Engineer: The target is the putative ATP-dependent DNA ligase YkoU from Legionella sainthelensi, possibly just one domain of it. Its sequence is MHEIKFDGYRIIAFIHDKKIHLKTRNNNDWTNYLLSIEQAIKKLSLQRVILDGELVLLDKHGYSDFQLLQNTIKVNANAPYVYYIFDILYYDQFDLRSLPLLKRKQILKELLAGGNKTLR

The binder is a nanobody, numbered sequentially rather than by an antibody scheme, and it starts as QVQLVESGGGLVQAGGSLRLSCAASGSDSSISIAGWYRQAPGKQRDFLAVIILDIFIKYADSVKGRFTISRDNAKNTAYLQMNSLKVEDTAVYYCAARLLRDARKLYWGQGTQVTVSS

Predicted starting complex, target first:
């Protein structure tokens, strides 16, 4: 059982060319709070993708710490946030949600191959 | 430099078949998404089919059941098998593709003419 998925904020990443929007479950745009994540996504050079994931901040032992995340998000947009990506909803203009989750995870794995400390 | 090269076009009688190929060259990276489009004179470029990593396939309604998109990863090539061709399928056919290690760029081929005669 991995507790990491429940110790952060659900964030949807909307990627369209050079424009990246990071939105909460309630549709609030947090892009300006999450510059480290935005920069990490820009390095992937994805053109048209919608990703679903969990934003966390890890403590010195590698565990997610929600209170640390809450206290940091309003203060430091360049903090070493980690964005755990568990689903891909769109690739280009194609809605992938008609596929079973396992198939969407296969596509996601190929797109994110190569490892990343920030985008997991 | 990455290039997409279409082949397989030409003249065919109505009811016939053609297989279009779109080969990616100039990169070791595999095609992640490949699409086929067509454009008849004076018309907009129309979407026909897309394949993503052999996992997601979608067709335009106008070609469902007659056209089949596929991909051969070993040859880094996408295909469009076109059966039961009609005169209204006459157009220049284009492939477009993204590569896994260069997903930011959508590459286009220069097009191949398909002419369906009655």
């Amino acid at each position: 059982m991995h507790e990491i998925k429940f110790d952060g904020y659900r964030i949807i990443a909307f990627i369209h060319d050079k424009k990246i929007h990071l939105k909460t479950r309630n549709n609030n745009d947090w892009t300006n709070y999450l510059l480290s994540i935005e920069q990490a996504i820009k390095k992937l050079s994805l053109q048209r993708v919608i990703l679903d994931g969990e934003l966390v901040l890890l403590d010195k032992h590698g565990y997610s710490d929600f209170q640390l995340l809450q206290n940091t998000i309003k203060v430091n947009a360049n903090a070493p946030y980690v964005y755990y990506i568990f689903d891909i909803l769109y690739y280009d203009q194609f809605d992938l949600r008609s596929l079973p989750l396992l198939k969407r995870k296969q596509i996601l794995k190929e797109l994110l191959a190569g490892g990343n400390k920030t985008l997991r | 430099q990455v290039q997409l090269v279409e082949s397989g076009g030409g003249l065919v009688q109505a009811g016939g078949s053609l297989r279009l190929s779109c080969a990616a060259s100039g990169s070791d990276s595999s095609i992640s998404i490949a699409g086929w489009y067509r454009q008849a004179p004076g018309k907009q470029r129309d979407f026909l089919a897309v394949i993503i990593l052999d996992i997601f396939i979608k067709y335009a309604d106008s070609v469902k059941g007659r056209f089949t998109i596929s991909r051969d990863n070993a040859k880094n090539t996408a295909y469009l098998q076109m059966n039961s061709l009609k005169v209204e399928d006459t157009a220049v056919y284009y492939c477009a593709a993204r590569l896994l290690r260069d997903a930011r760029k959508l590459y286009w081929g220069q097009g191949t003419q398909v002419t369906v005669s009655s």

What is the site like?

Analyst: It includes the target's strand residue Tyr91, loop residues such as Gln47, Asp92 and Phe94, and a helix bearing Ile107 and Glu110. Every structure here is computed, and every binding outcome is inferred from those structures without any measurement.

Engineer: In the nanobody's CDR3, Leu100 rests against the target's Glu110. What does Leu100 to Arg do?

Analyst: Predicted affinity falls, so the starting design remains the running best. Arg100 forms a salt bridge with Glu110, which leaves the loss unexplained by the contacts.

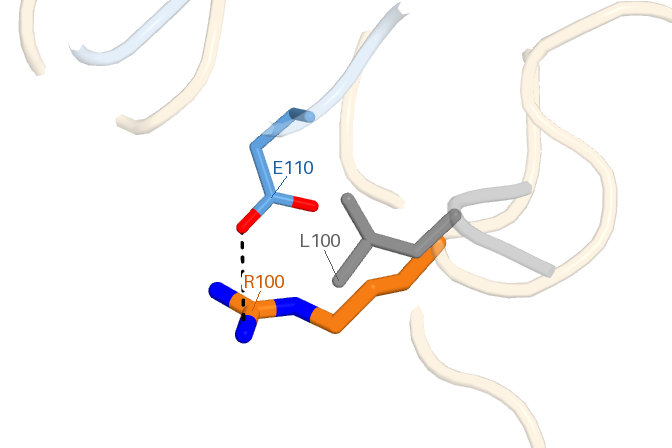
Leu100 to Arg near Glu110, with the old side chain gray, the new one orange and target residues blue. Throughout, dashed lines are the polar contacts of just the one model drawn; the text counts only contacts that most of the models share.

Engineer: What about Leu53 to Phe, Ala103 to Tyr and Arg104 to Gly together? Leu53, in CDR2, meets the target's Ile107 and Glu110. In CDR3, Ala103 grazes the target's Ser45, Gln47 and Tyr91, and Arg104 lies against Ser45.

Analyst: Predicted binding is improved, and this becomes the running best. Phe53 additionally reaches the target's Leu111, Tyr103 meets its Lys18 and Ser45, and Gly104 brushes Gln47. Larger rings may cover more surface, though no mutation can be credited separately.

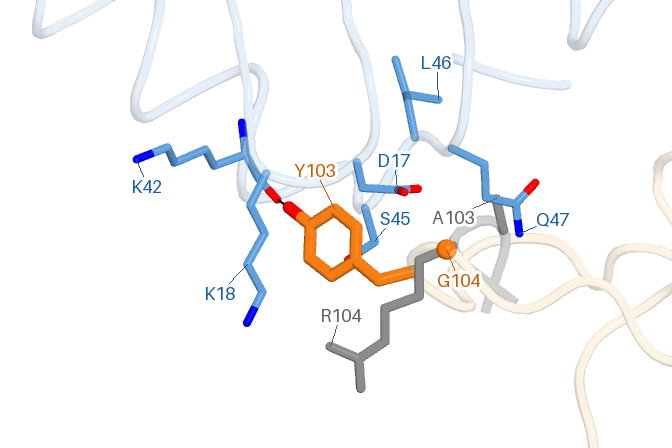
Ala103 to Tyr and Arg104 to Gly, with the target's Lys18, Ser45 and Gln47.

Engineer: In CDR2, Ile52 touches the target's Tyr91 and Phe94, and Phe53 covers Ile107, Glu110 and Leu111. How do Ile52 to Asp and Phe53 to His fare?

Analyst: They bring a large predicted loss, with no reliable placement of the nanobody. Charged or polar groups probably pay to shed water against this largely nonpolar surface.

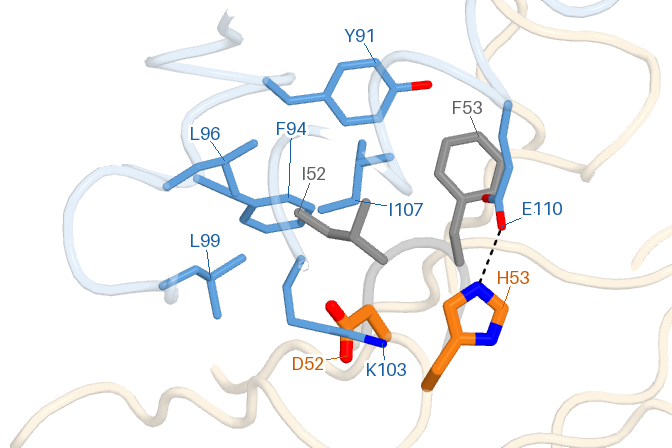
Ile52 to Asp and Phe53 to His, with the target's Tyr91, Phe94 and Ile107.

Engineer: And Phe56 to Ile with Arg101 to Tyr? CDR2's Phe56 contacts the target's Phe94, Leu96 and Leu99, while CDR3's Arg101 hydrogen-bonds to the Leu111 backbone.

Analyst: Predicted affinity falls sharply. Tyr101 keeps that bond and touches the target's Leu44 and Leu111, but Ile56 retains only Leu99. The nanobody's Phe47 and Val50 also leave Phe94, so uncovering that ring may outweigh the additions.

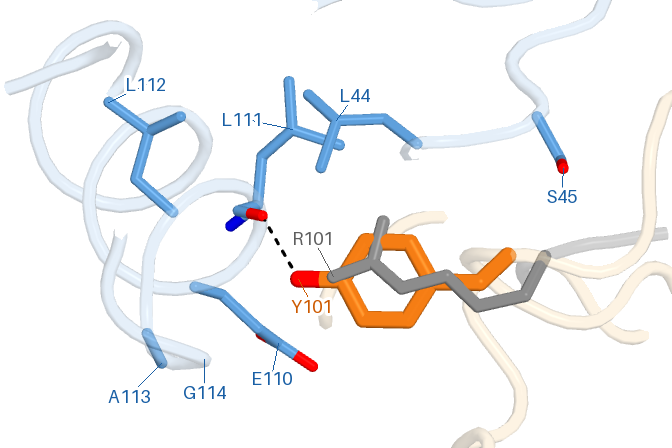
Arg101 to Tyr, with the target's Leu44 and Leu111.

Engineer: The nanobody's own Leu99, in CDR3, has no consistent target contact. What happens with Leu99 to Phe?

Analyst: Predicted binding is greatly reduced. The pose shifts, and Phe99 makes a backbone hydrogen bond to the target's Tyr91, while Phe47 and Val50 again lose Phe94. The ring may reshape the loop and disturb the fit indirectly.

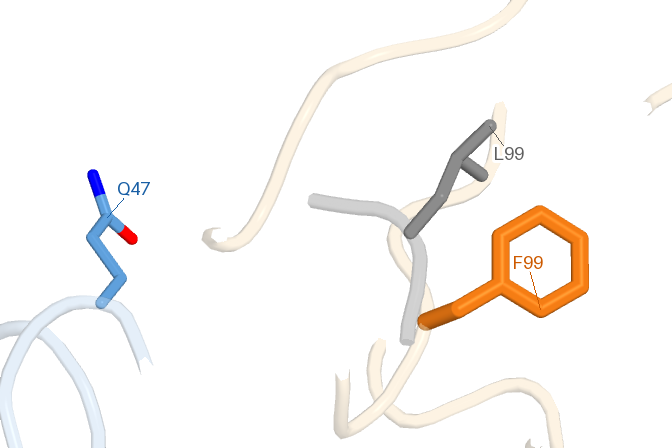
Leu99 to Phe, with the target's Gln47.

Engineer: Val50, in CDR2, sits against the target's Phe94. How does Val50 to Ile compare?

Analyst: It gives a predicted loss. Ile50 still meets Phe94, but the nanobody's Ser32 loses a hydrogen bond to Tyr91 and its Ile33 leaves Asp92. The extra carbon may crowd a snug spot.

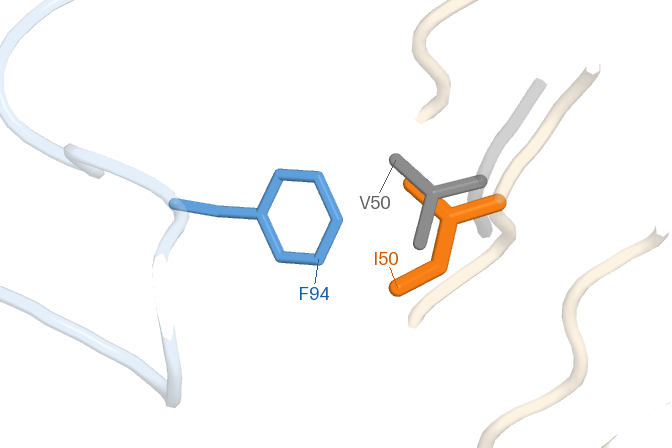
Val50 to Ile, with the target's Phe94.

Engineer: CDR2's Ile55 lies along the target's Lys103, Gln106 and Ile107, and Gly104 just reaches Gln47. What of Ile55 to Asp plus Gly104 to Arg?

Analyst: Predicted affinity falls steeply, and the docking becomes uncertain. The starting design accommodated Arg104, so I suspect Asp55, which removes nonpolar cover from the helix.

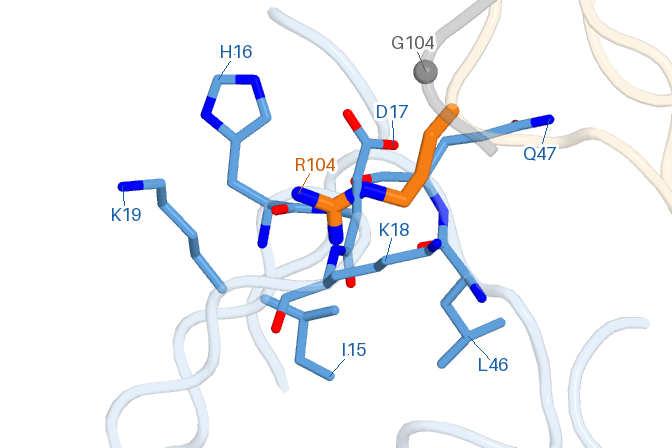
Gly104 to Arg laid onto the earlier pose, with the target's Lys18, Leu46 and Gln47.

Engineer: In the running best, Leu100 only skims the target's Glu110 and Leu111. What does Leu100 to Arg do here?

Analyst: Predicted affinity rises, making this the running best. Arg100 pairs with Glu110, and the nanobody's Tyr103 moves from Ser45 to Leu111. The same mutation gave a predicted loss earlier, but leucine now has less packing to surrender, which may explain the reversal.

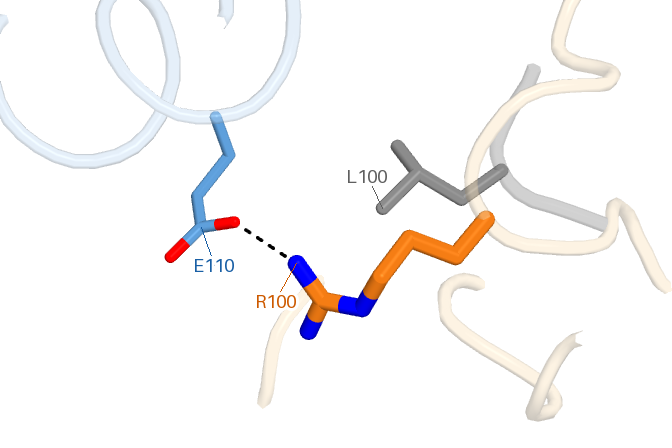
Leu100 to Arg, with the target's Glu110.

Engineer: Consider Phe56 to Val with Gly104 to Leu. Phe56 spans the target's Phe94, Leu96 and Leu99, and Gly104 now shares a backbone hydrogen bond with Ser45.

Analyst: Predicted binding is reduced. Val56 scarcely reaches the target's Leu99, and Leu104 touches Gln47 in place of the backbone bond. Either could matter, though valine, like isoleucine earlier, seems too small for this hydrophobic patch.

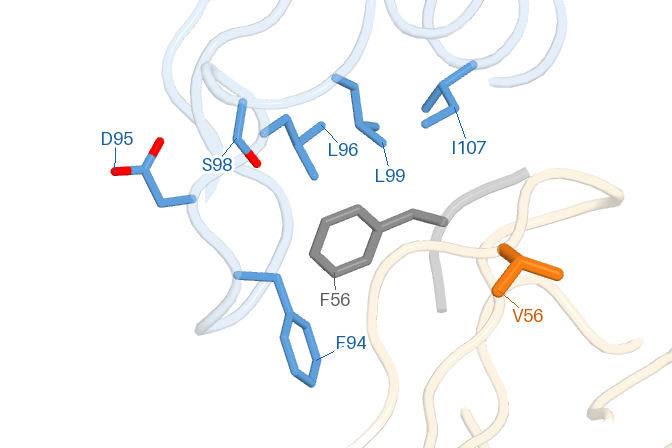
Phe56 to Val, with the target's Phe94, Leu96 and Leu99.

Engineer: How about Ile52 to Thr and Ile55 to Asp? Ile52 contacts the target's Tyr91, and Ile55 its Lys103, Gln106 and Ile107.

Analyst: The predicted loss is large, and no dependable pose emerges. Both mutations make nonpolar contacts polar, and any attraction between Asp55 and the target's Lys103 apparently cannot compensate.

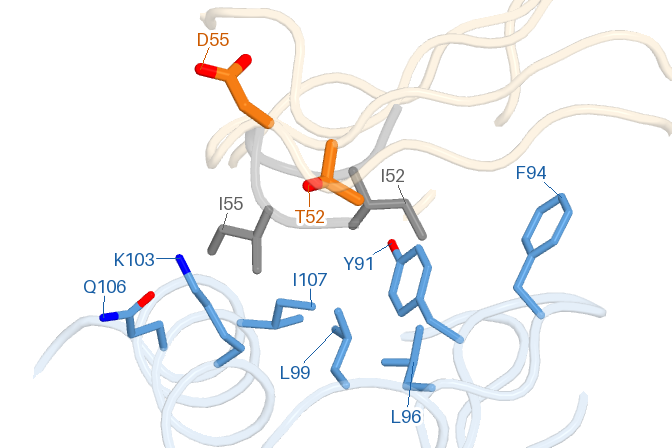
Ile52 to Thr and Ile55 to Asp laid onto the earlier pose, with the target's Tyr91, Lys103 and Ile107.

Engineer: Take Val50 to Asp, Arg98 to Glu and Tyr103 to Phe. Val50 touches the target's Phe94, and Tyr103 its Leu111. CDR3's Arg98 lies against Tyr91, hydrogen-bonds to Gln47 and forms a salt bridge with Asp92.

Analyst: Predicted binding is severely reduced, with no convincing complex. Glu98 would face the like charge of Asp92, and Asp50 would put a charge against Phe94. Either is a plausible cause.

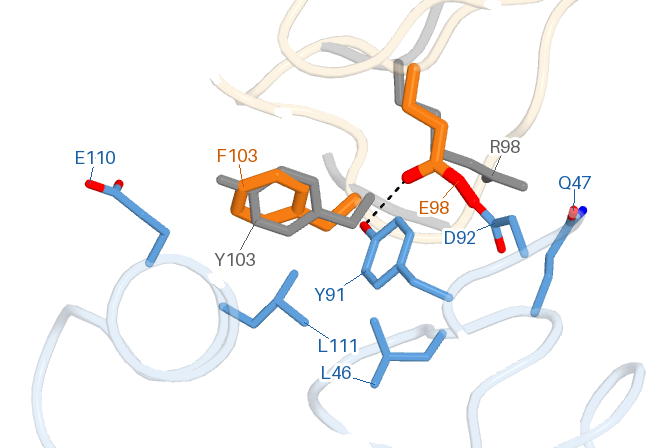
Tyr103 to Phe and Arg98 to Glu, with the target's Gln47, Asp92 and Leu111.

Engineer: What about Ile52 to Leu, Phe53 to Gln and Tyr103 to Gly? Ile52 meets the target's Tyr91, Phe53 its Ile107, Glu110 and Leu111, and Tyr103 its Leu111.

Analyst: Predicted binding is essentially unchanged, and the running best stands. Leu52 adds Leu96 and Ile107, Gln53 loses Leu111 but hydrogen-bonds to the Ile107 backbone, and Gly103 bonds to Gln47 through its own backbone. These additions may offset the missing rings.

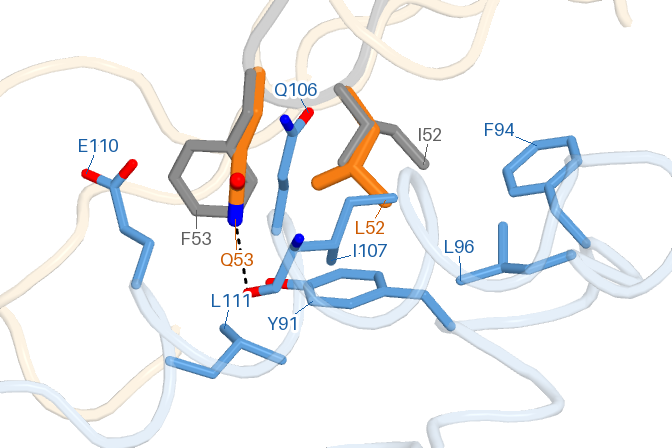
Phe53 to Gln and Ile52 to Leu, with the target's Tyr91, Leu96 and Ile107.

Engineer: From those same contacts, how do Phe53 to Leu and Tyr103 to Leu fare?

Analyst: Predicted affinity falls a long way. Leu53 keeps Ile107 and Glu110 but misses the target's Leu111, which Leu103 still touches. Thinner helix coverage may contribute, but hardly explains a loss this large.

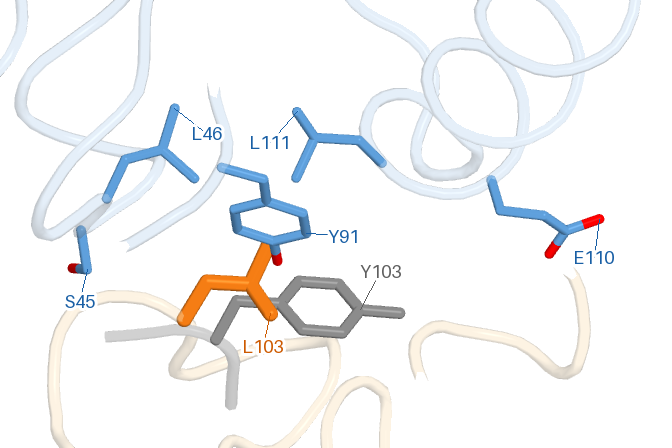
Tyr103 to Leu, with the target's Leu46 and Leu111.

Engineer: Arg100 has its salt bridge with the target's Glu110. What does Arg100 to Gly do?

Analyst: The result is a predicted loss. Gly100 makes no lasting contact, which suggests the charge pair contributes here, although glycine may also loosen the loop.

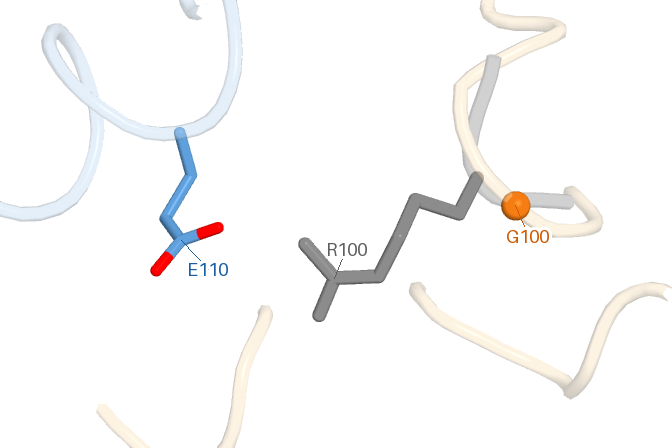
Arg100 to Gly, with the target's Glu110.

Engineer: Within CDR2, what of Val50 to Phe, Ile55 to His and Lys58 to Trp? Val50 touches the target's Phe94, Lys58 grazes it, and Ile55 lines Lys103, Gln106 and Ile107.

Analyst: Predicted binding is much reduced. Phe50 meets Tyr91 and Phe94, Trp58 meets Phe94, and His55 keeps the helix contacts while hydrogen-bonding to Gln106. The added contacts don't account for the loss, though the bulky rings may strain the fit.

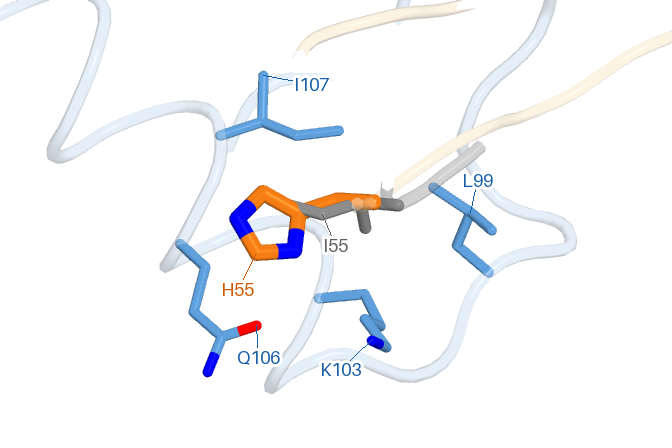
Ile55 to His, with the target's Lys103, Gln106 and Ile107.

Engineer: CDR1's Ile33 rests on the target's Tyr91, and Tyr103 on its Leu111. What comes of Ile33 to Met with Tyr103 to Leu?

Analyst: That is a predicted gain, and it becomes the running best. Met33 stays on Tyr91, Leu103 settles on the target's Leu46, and Ile52 regains Phe94. Flexible methionine may ease the packing. Leu103 accompanied a large predicted loss when paired with Leu53, so its own effect remains unclear.

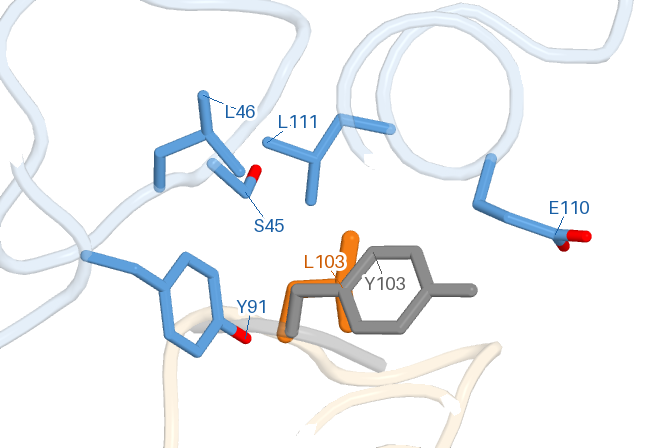
Tyr103 to Leu, with the target's Ser45, Leu46 and Leu111.

Engineer: And Phe53 to Leu, Arg100 to Leu and Gly104 to Ser? Phe53 now touches the target's Tyr91, Ile107, Glu110 and Leu111, Arg100 pairs with Glu110, and Gly104 bonds to the Ser45 backbone.

Analyst: Predicted affinity falls. Ser104 preserves the backbone bond, but Leu53 misses Tyr91, Leu100 merely rests on Glu110, and Ile52 leaves Phe94. Losing the salt bridge and some packing is the likely cost.

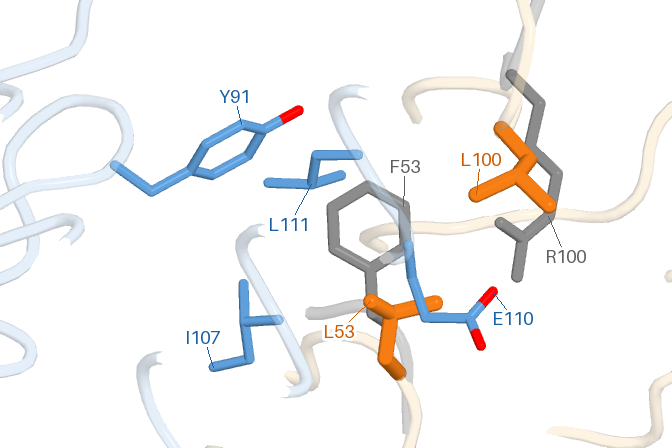
Phe53 to Leu and Arg100 to Leu, with the target's Tyr91, Ile107 and Glu110.

Engineer: Val50 contacts the target's Phe94, and Arg98 engages Gln47, Tyr91 and Asp92. How do Val50 to Ala and Arg98 to Ser fare?

Analyst: They produce a large predicted loss. Ala50 still touches Phe94, whereas Ser98 holds no stable contact. Losing arginine's reach and charge probably matters most, though the mutations aren't separated.

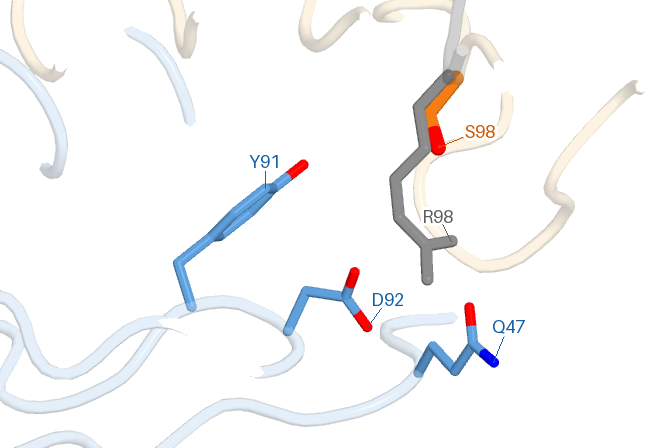
Arg98 to Ser, with the target's Gln47, Tyr91 and Asp92.

Engineer: Which design comes out best overall?

Analyst: The one combining Ile33 to Met, Leu53 to Phe, Leu100 to Arg, Ala103 to Leu and Arg104 to Gly. Its predicted binding is greatly improved over the start, and its interface is modelled with confidence. Its sequence is QVQLVESGGGLVQAGGSLRLSCAASGSDSSISMAGWYRQAPGKQRDFLAVIIFDIFIKYADSVKGRFTISRDNAKNTAYLQMNSLKVEDTAVYYCAARLRRDLGKLYWGQGTQVTVSS

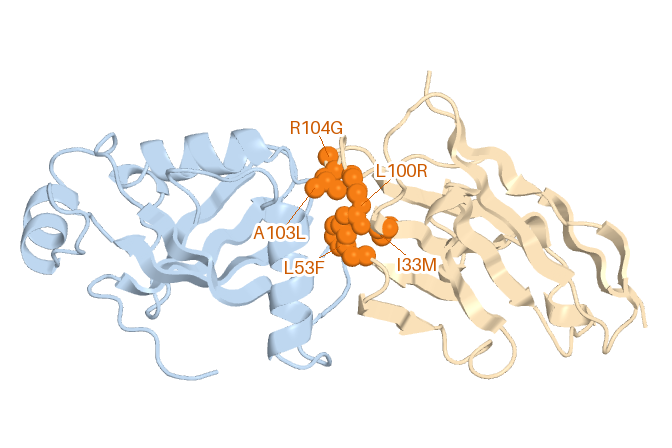
The final complex, with the target pale blue, the nanobody pale orange and side chains that differ from the start as orange spheres.

Engineer: So what does this target want from a binder?

Analyst: The predictions favor a hydrophobic core, with the nanobody's Met33, Phe47, Val50, Ile52 and Phe56 covering the target's Tyr91 and Phe94, and Phe53 and Ile55 lying along the helix. Valine suits position 50, an aliphatic chain suits 52 and 55, and a ring suits 56. Position 53 does well with phenylalanine, though glutamine is tolerated alongside other mutations.

Around that core, they favor Arg98 facing the target's Asp92 and, depending on the surrounding residues, Arg100 facing Glu110. The nanobody's Leu103 and Gly104 fit the loop around the target's Ser45 and Leu46, though neither is tested alone. The predictions disfavor acidic residues in the core, shrinking Phe56, replacing Arg98, and adding bulk at the nanobody's positions 50 or 99, with only that last point resting on single mutations.